The surface that the binder covers on bacterial ribosomal-protein-alanine N-acetyltransferase spans several strands, with loops and part of a helix at their margins, and it mixes aromatic, aliphatic and charged side chains. The binder is an 88-residue helical miniprotein. All structures and changes in binding described here come from prediction, not experiment.

Target sequence: MTTTSTNKLRYEKLTEDLIPVLQLIEDEAYPEPWTTGMFRDETRNKNSFFYVAYIRDILIGYSGFWLLLDDAHITSVTVESDHRGCGYGREQLSHLIELARTHEALTITLEVRESNLPARTMYLDFGFKDIGFRKGYYAKSGEDAIVMQLSLLQENDSSRCSPHE

Starting binder: MTVEEFKEELREIAAKWKEDPSFDANDFVDEFSDIAERFLDENGYGSSTFFPLLKALHEVLKEDLGLAGLRELFPLAFAEAERFWRRR

A model of the two together, with the target as the first chain:
């Protein structure tokens, strides 16, 4: 007889058979949702680390990043509506950070809507910093994006090339 | 536009960033966005063009600007490039 914590998320890599469920969540969660084709691309992209999260066998969200060389670029951290406000966004973000460290990423980067103050606060709490701003990033709304980054390494062992700062 | 021609244009932008204190990271990304769009318009939108574009960007930033420049500019430029990916 095995006892396990009922609050710990279980993760599975995204597979094509789960895309219809993710599409329903995506369509509800975002004004400019990913298409089915974009999710399918994630299942085929060797640079993608994209996971579905479960609590007690209930699918509650998904999260992922693209790893290109030494930067992990978060593509989603999503919690379906009935499970928001329970800390699952933070748990998924923690999982992505640990995964990025395991794959030796030097940085983690993401975009977030300027108006999404709860998400921005969560990212700041994890140590992400605002590093830039993209006007009109979200095409349909015209809303701007804040680009935020977490440094995973504190090493300073090469020439700096940052004349502006 | 070939990948090598794309890289040469990127090197010109990297040189501006190094030499001009008023040319900031947003200026870099704006100019990057223009040449990335031309590359994708001419070569098609898809994984066979998108990831070579990002690899070329990473190579130029690392080679010309070092780790510090790569850390500062690559994530912002990547964010901009992802906008084109979403348009396909």
């Amino acid at each position: 007889m095995t006892t396990t914590s009922t609050n710990k998320l279980r993760y599975e890599k995204l597979t094509e058979d789960l895309i219809p469920v993710l599409q329903l969540i995506e369509d509800e969660a975002y004004p400019e949702p990913w298409t089915t084709g974009m999710f399918r691309d994630e299942t085929r992209n060797k640079n993608s680390f994209f996971y579905v999260a479960y609590i007690r066998d209930i699918l509650i969200g998904y999260s992922g990043f693209w790893l290109l060389l030494d930067d992990a670029h978060i593509t989603s951290v999503t919690v379906e509506s009935d499970h928001r406000g329970c800390g699952y966004g933070r748990e998924q973000l923690s999982h992505l950070i640990e995964l990025a460290r395991t794959h030796e990423a030097l940085t983690i980067t993401l975009e977030v809507r300027e108006s999404n103050l709860p998400a921005r606060t969560m990212y700041l709490d994890f140590g992400f910093k605002d590093i830039g701003f993209r006007k009109g990033y979200y095409a349909k709304s015209g809303e701007d994006a804040i680009v935020m980054q977490l440094s995973l390494l504190q090493e300073n062992d090469s020439s700096r090339c940052s004349p502006h700062e | 536009m070939t990948v090598e021609e794309f890289k040469e244009e990127l090197r010109e932008i990297a040189a501006k960033w190094k030499e001009d204190p008023s040319f900031d990271a947003n200026d870099f990304v704006d100019e990057f966005s223009d040449i990335a769009e031309r590359f994708l318009d001419e070569n098609g939108y898809g994984s066979s063009t998108f990831f070579p574009l990002l690899k070329a960007l990473h190579e130029v930033l690392k080679e010309d600007l070092g780790l510090a420049g790569l850390r500062e500019l690559f994530p912002l430029a990547f964010a901009e490039a992802e906008r084109f990916w979403r348009r396909r």

Round 1 mutates the starting design, D to K at position 20, S to D at 22, L to E at 76 and E to S at 82, and the modelled interaction gets weaker. No reliable pose emerges. The binder's L76 originally rests against target I131, G132 and V147, where a charge would plausibly be unwelcome, though the other mutations may contribute.

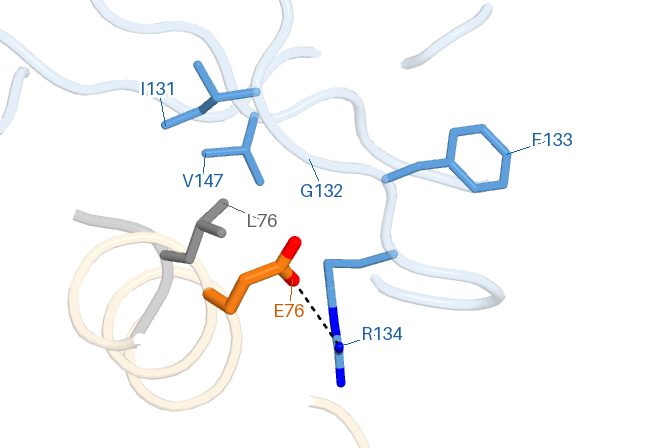
L to E at position 76 near target I131, G132 and V147, with the old side chain gray, the new one orange and target residues blue. Here and below, any dashes link polar atoms that lie close in one sampled model; the text goes by what most predictions agree on, which may be fewer bonds.

Round 2 tries D to N at position 24 and N to D at 26, which weakens the modelled interaction. Binder D24 has no lasting contact, and N26 only grazes target F133 and R134. With the variant's placement uncertain, the contacts offer no explanation.

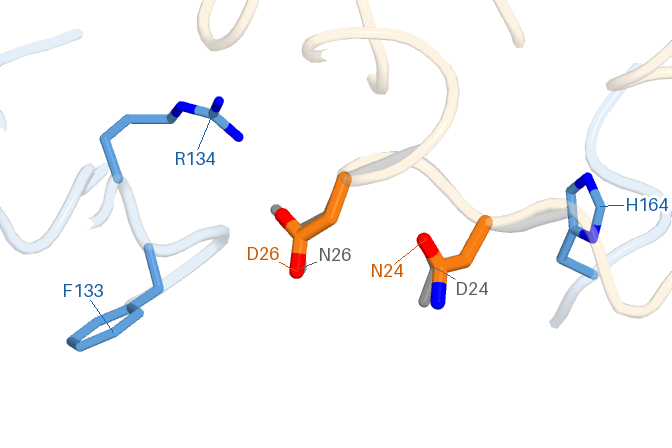
D to N at position 24 and N to D at 26, overlaid on the earlier pose near target F133 and R134.

In round 3, V to H at position 29, E to L at 72, A to L at 79 and E to D at 80 make the modelled interaction much weaker. The pose is again unresolved. Binder V29 and E80 originally engage target R134, while A79 lies against target E111. A shorter acid may miss the arginine, and leucine may crowd the alanine's site.

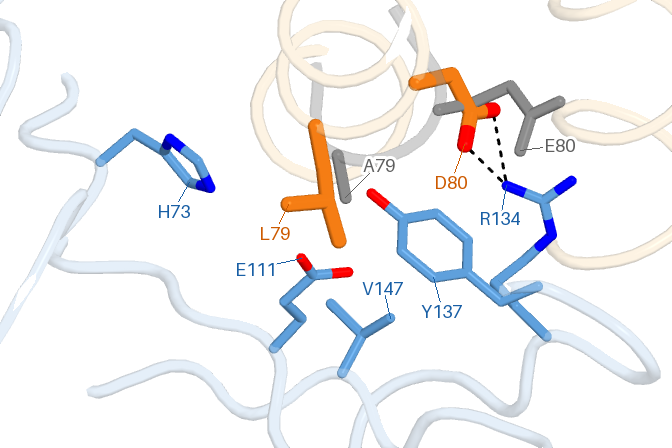
A to L at position 79 and E to D at 80, with target E111, R134 and V147.

With F to E at position 74 and E to Y at 80, round 4 gives a far weaker modelled interaction and no dependable pose. An acid replaces the binder ring lying against target D71, inviting repulsion, and the charge that pairs with target R134 disappears.

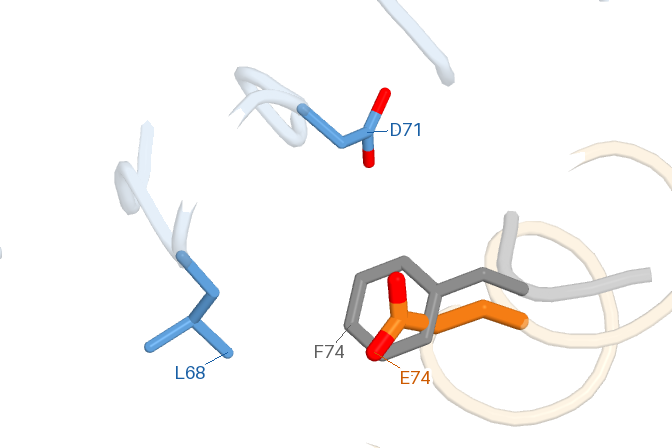
F to E at position 74 beside target L68 and D71.

Round 5 introduces K to M at position 55 and F to W at 78, and the modelled interaction gets much stronger. Binder M55 meets target L68 and L69, where lysine had no steady contact. W78 retains the phenylalanine's contacts with target W66, L68 and H73 and also reaches D71. Both may help cover this largely nonpolar patch, and the variant becomes the best design so far.

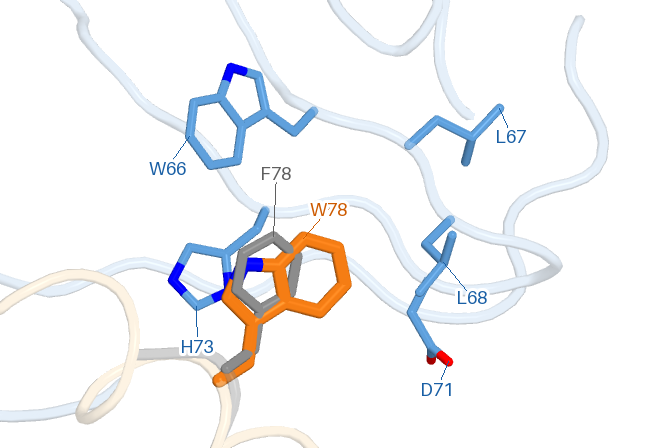
F to W at position 78 among target W66, L68, D71 and H73.

Round 6 pairs D to H at position 30 with F to I at 50, weakening the modelled interaction sharply. Binder H30 loses the aspartate's salt bridge to target R134. Isoleucine still touches target W66, but may cover its ring less well than phenylalanine does.

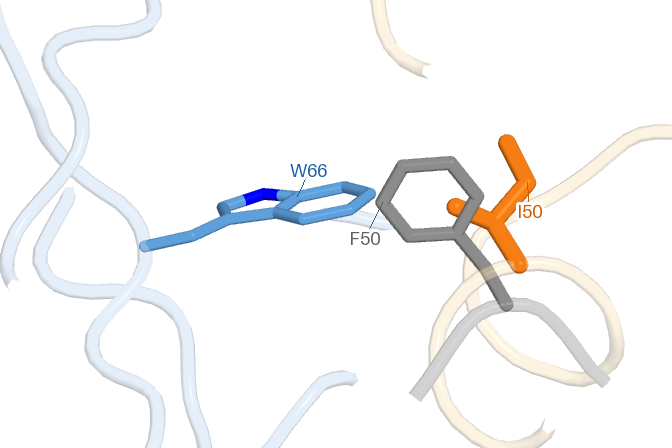
F to I at position 50 beside target W66.

After L to F at position 54 and P to G at 75 in round 7, the modelled interaction is much weaker, with no trustworthy pose. Binder L54 only brushes target L68, but P75 sits against target T109 and I131. Glycine would remove that packing and could loosen the helix.

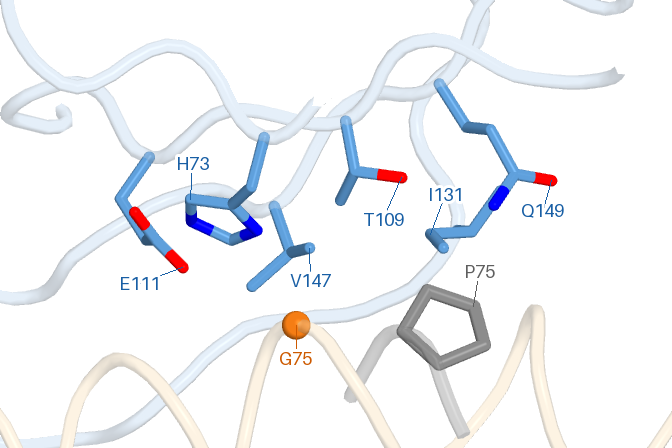
P to G at position 75 near target T109 and I131.

Round 8 combines N to D at position 26 with W back to F at 78, and the modelled interaction weakens greatly. Binder D26 turns a hydrogen bond to target R134 into a salt bridge, while F78 no longer reaches target D71. The smaller ring is a plausible cause, although D26 also appeared in the weaker variant of round 2.

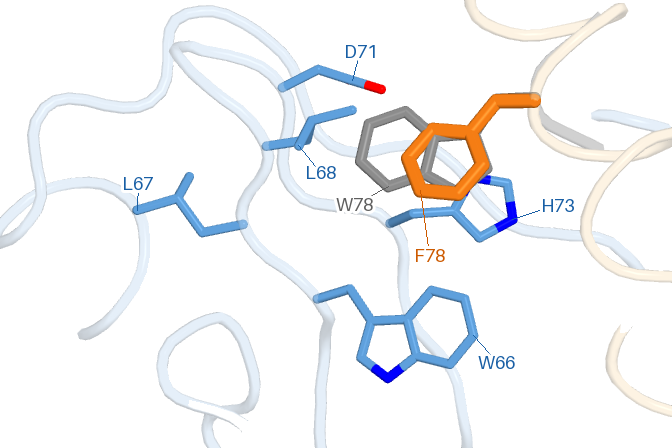
W to F at position 78 among target W66, L68, D71 and H73.

In round 9, S to D at position 47 and F to W at 51 leave the modelled interaction far weaker and the pose uncertain. Binder S47 had touched target N45, and F51 had fitted against target N47, W66 and L68. Added charge or bulk may disturb that fit.

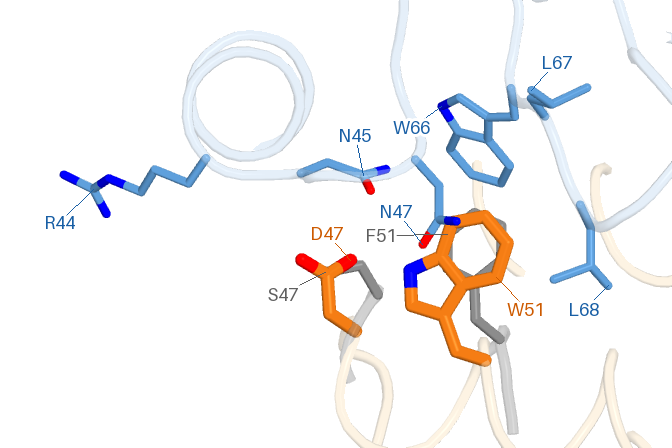
S to D at position 47 and F to W at 51, overlaid on the earlier pose near target N45, N47, W66 and L68.

Round 10 brings D to A at position 30 and E to T at 80, and a much weaker modelled interaction. No convincing pose remains, probably because both binder acids had formed salt bridges with target R134 and neither replacement is charged.

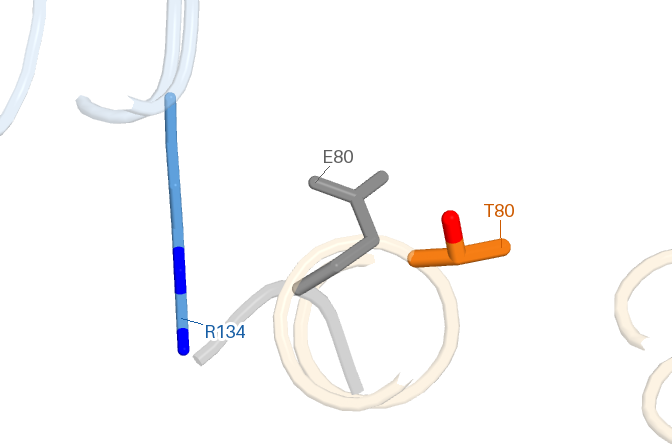
E to T at position 80 beside target R134.

For E to I at position 80 and R to T at 88, round 11 likewise yields a far weaker modelled interaction, without a settled pose. Binder R88 only skims the target around M38 and D41, so losing the salt bridge from E80 to target R134 seems the likelier cause.

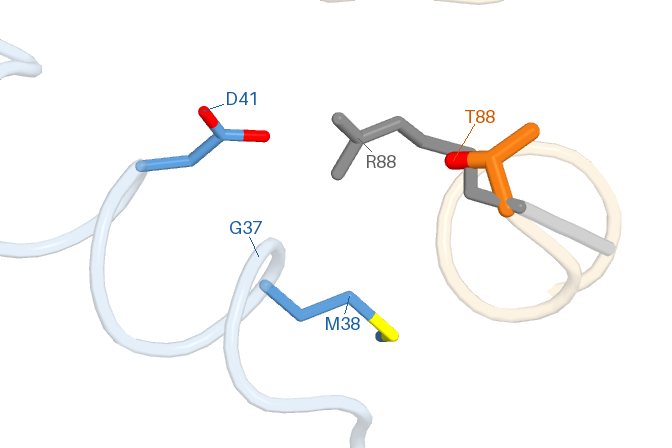
R to T at position 88 near target G37, M38 and D41.

Round 12 makes L to H at position 76 and W to F at 78, and the modelled interaction gets much weaker. The binder cannot be placed reliably. A polar ring may suit target I131 and V147 poorly, and phenylalanine offers less surface to the patch around target W66.

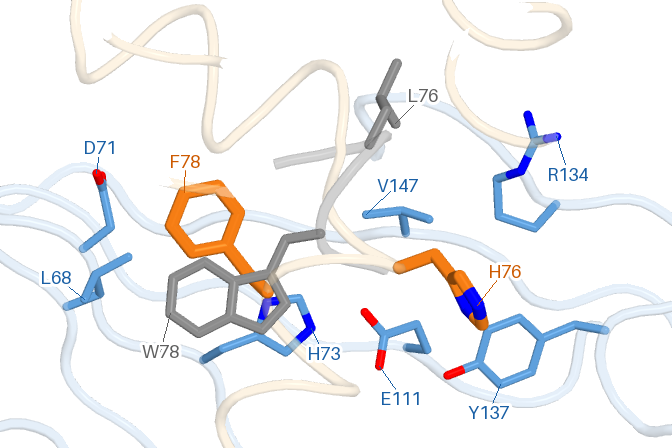
L to H at position 76 and W to F at 78, overlaid on the earlier pose near target L68, H73 and V147.

In round 13, L to Y at position 70 and W to Y at 85 strengthen the modelled interaction. Binder Y70 hydrogen-bonds to target D71, where leucine had no stable contact. Y85 keeps the tryptophan's packing against target M38 and W66 and adds a hydrogen bond to D41. Hydroxyl groups appear to suit these acids, and both tyrosines join the best design so far.

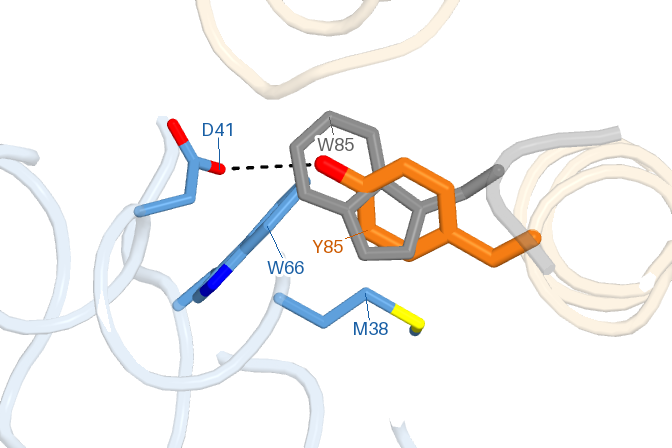
W to Y at position 85 among target M38, D41 and W66.

Round 14 tests A to G at position 79 and R to D at 83, and the modelled interaction is greatly weakened, with no clear pose. Glycine removes the binder methyl group lying against target E111 and V147. Aspartate is probably too short to copy binder R83, which lies along target Y137 and hydrogen-bonds to the backbone of K135 and G136.

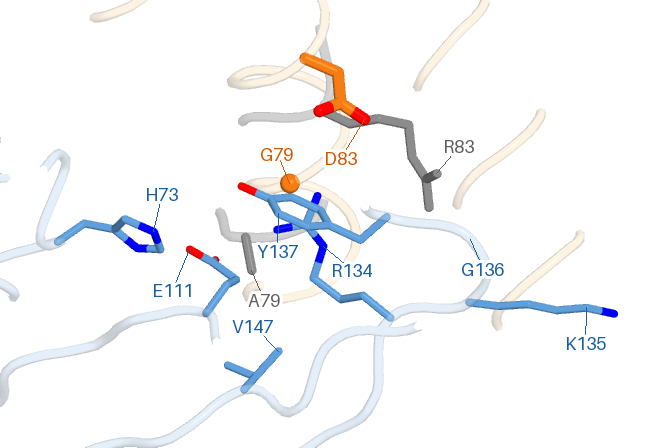
A to G at position 79 and R to D at 83, with target E111, K135, G136, Y137 and V147.

With M to R at position 55, E to M at 82, R to E at 87 and R to Q at 88, the modelled interaction gets stronger in round 15. Binder M82 packs against target W66 and H73, whereas the glutamate only grazed H73, E111 and Y137. Binder R86 gains a salt bridge to target E111, perhaps helped by removal of the nearby acid. Binder R55, E87 and Q88 make only slight contact, giving up the earlier packing of M55 on target L69 and R88 on W34. No mutation can be credited alone, and all four are carried forward.

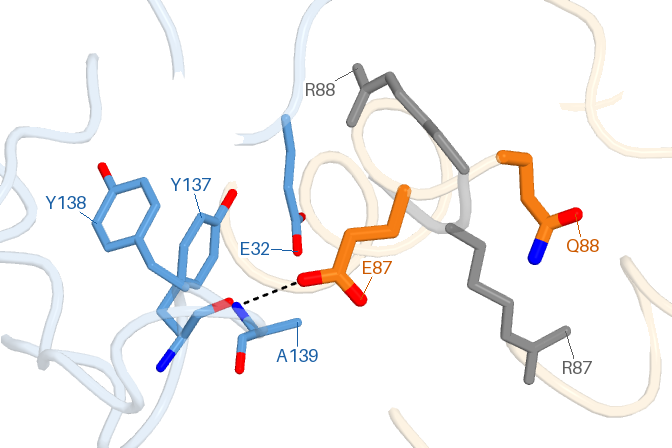
R to E at position 87 and R to Q at 88, with the old binder overlaid on the new pose near target Y137, Y138 and A139.

Round 16 applies L to R at position 67 and E to K at 87, leaving the modelled interaction about the same. Binder R67 just reaches target L153, and K87 loses faint contacts with target Y137 and A139. Both positions seem peripheral, and neither mutation is kept.

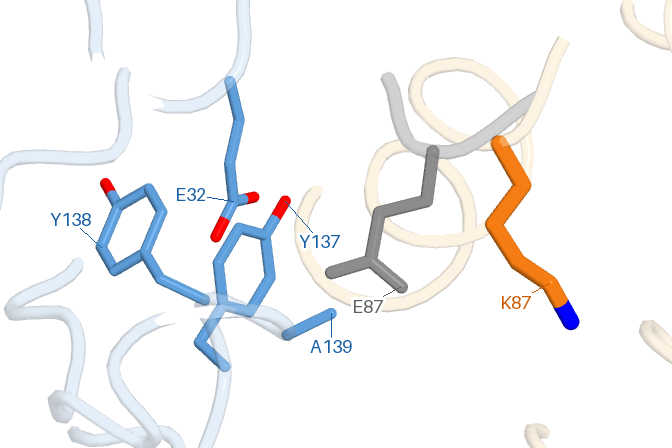
E to K at position 87 near target Y137, Y138 and A139.

In round 17, N to H at position 43 and H to R at 58 leave the modelled interaction essentially unchanged. Binder position 43 has no steady contact either way. R58 preserves packing on target L69 and adds a salt bridge to D70, but binder L54 and F74 lose contacts with target W66 and L68, possibly offsetting it. The mutations are not retained.

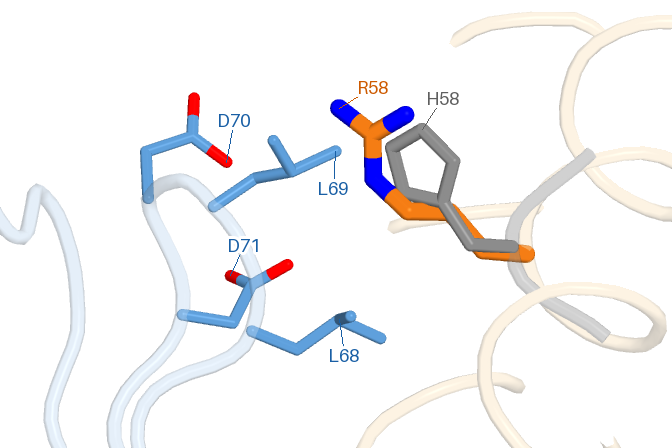
H to R at position 58 beside target L69 and D70.

The best design overall is that of round 15, which builds on rounds 5 and 13. Its interface is predicted with confidence, and its modelled interaction is much stronger than the starting design's.

Final binder: MTVEEFKEELREIAAKWKEDPSFDANDFVDEFSDIAERFLDENGYGSSTFFPLLRALHEVLKEDLGLAGYRELFPLAWAEAMRFYREQ

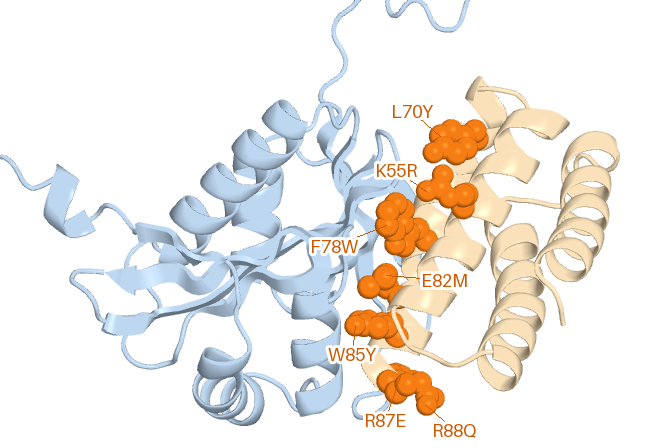
The final complex, with the target pale blue, the binder pale orange and side chains that differ from the start as orange spheres.

Because mutations always come in groups, preferences at single positions remain inferences. The predictions favor broad nonpolar cover of the target's W66, L68 and H73 patch, supplied by binder F50, F51, F74, W78 and M82. Further along the strands, they favor P75, a hydrophobic L76 and a small A79 against target T109, I131 and V147. Around this core, they favor the binder acids D30 and E80 for target R134, arginines at 83 and 86 for target Y137 and E111, and tyrosines at 70 and 85 for target D71 and D41.

The predictions argue against removing or shortening the acids that pair with target R134, and against putting an acid at binder position 74 or 83, a polar residue at 76, a smaller ring at 78 or glycine at 75 or 79. An extra salt bridge does not by itself ensure stronger predicted binding.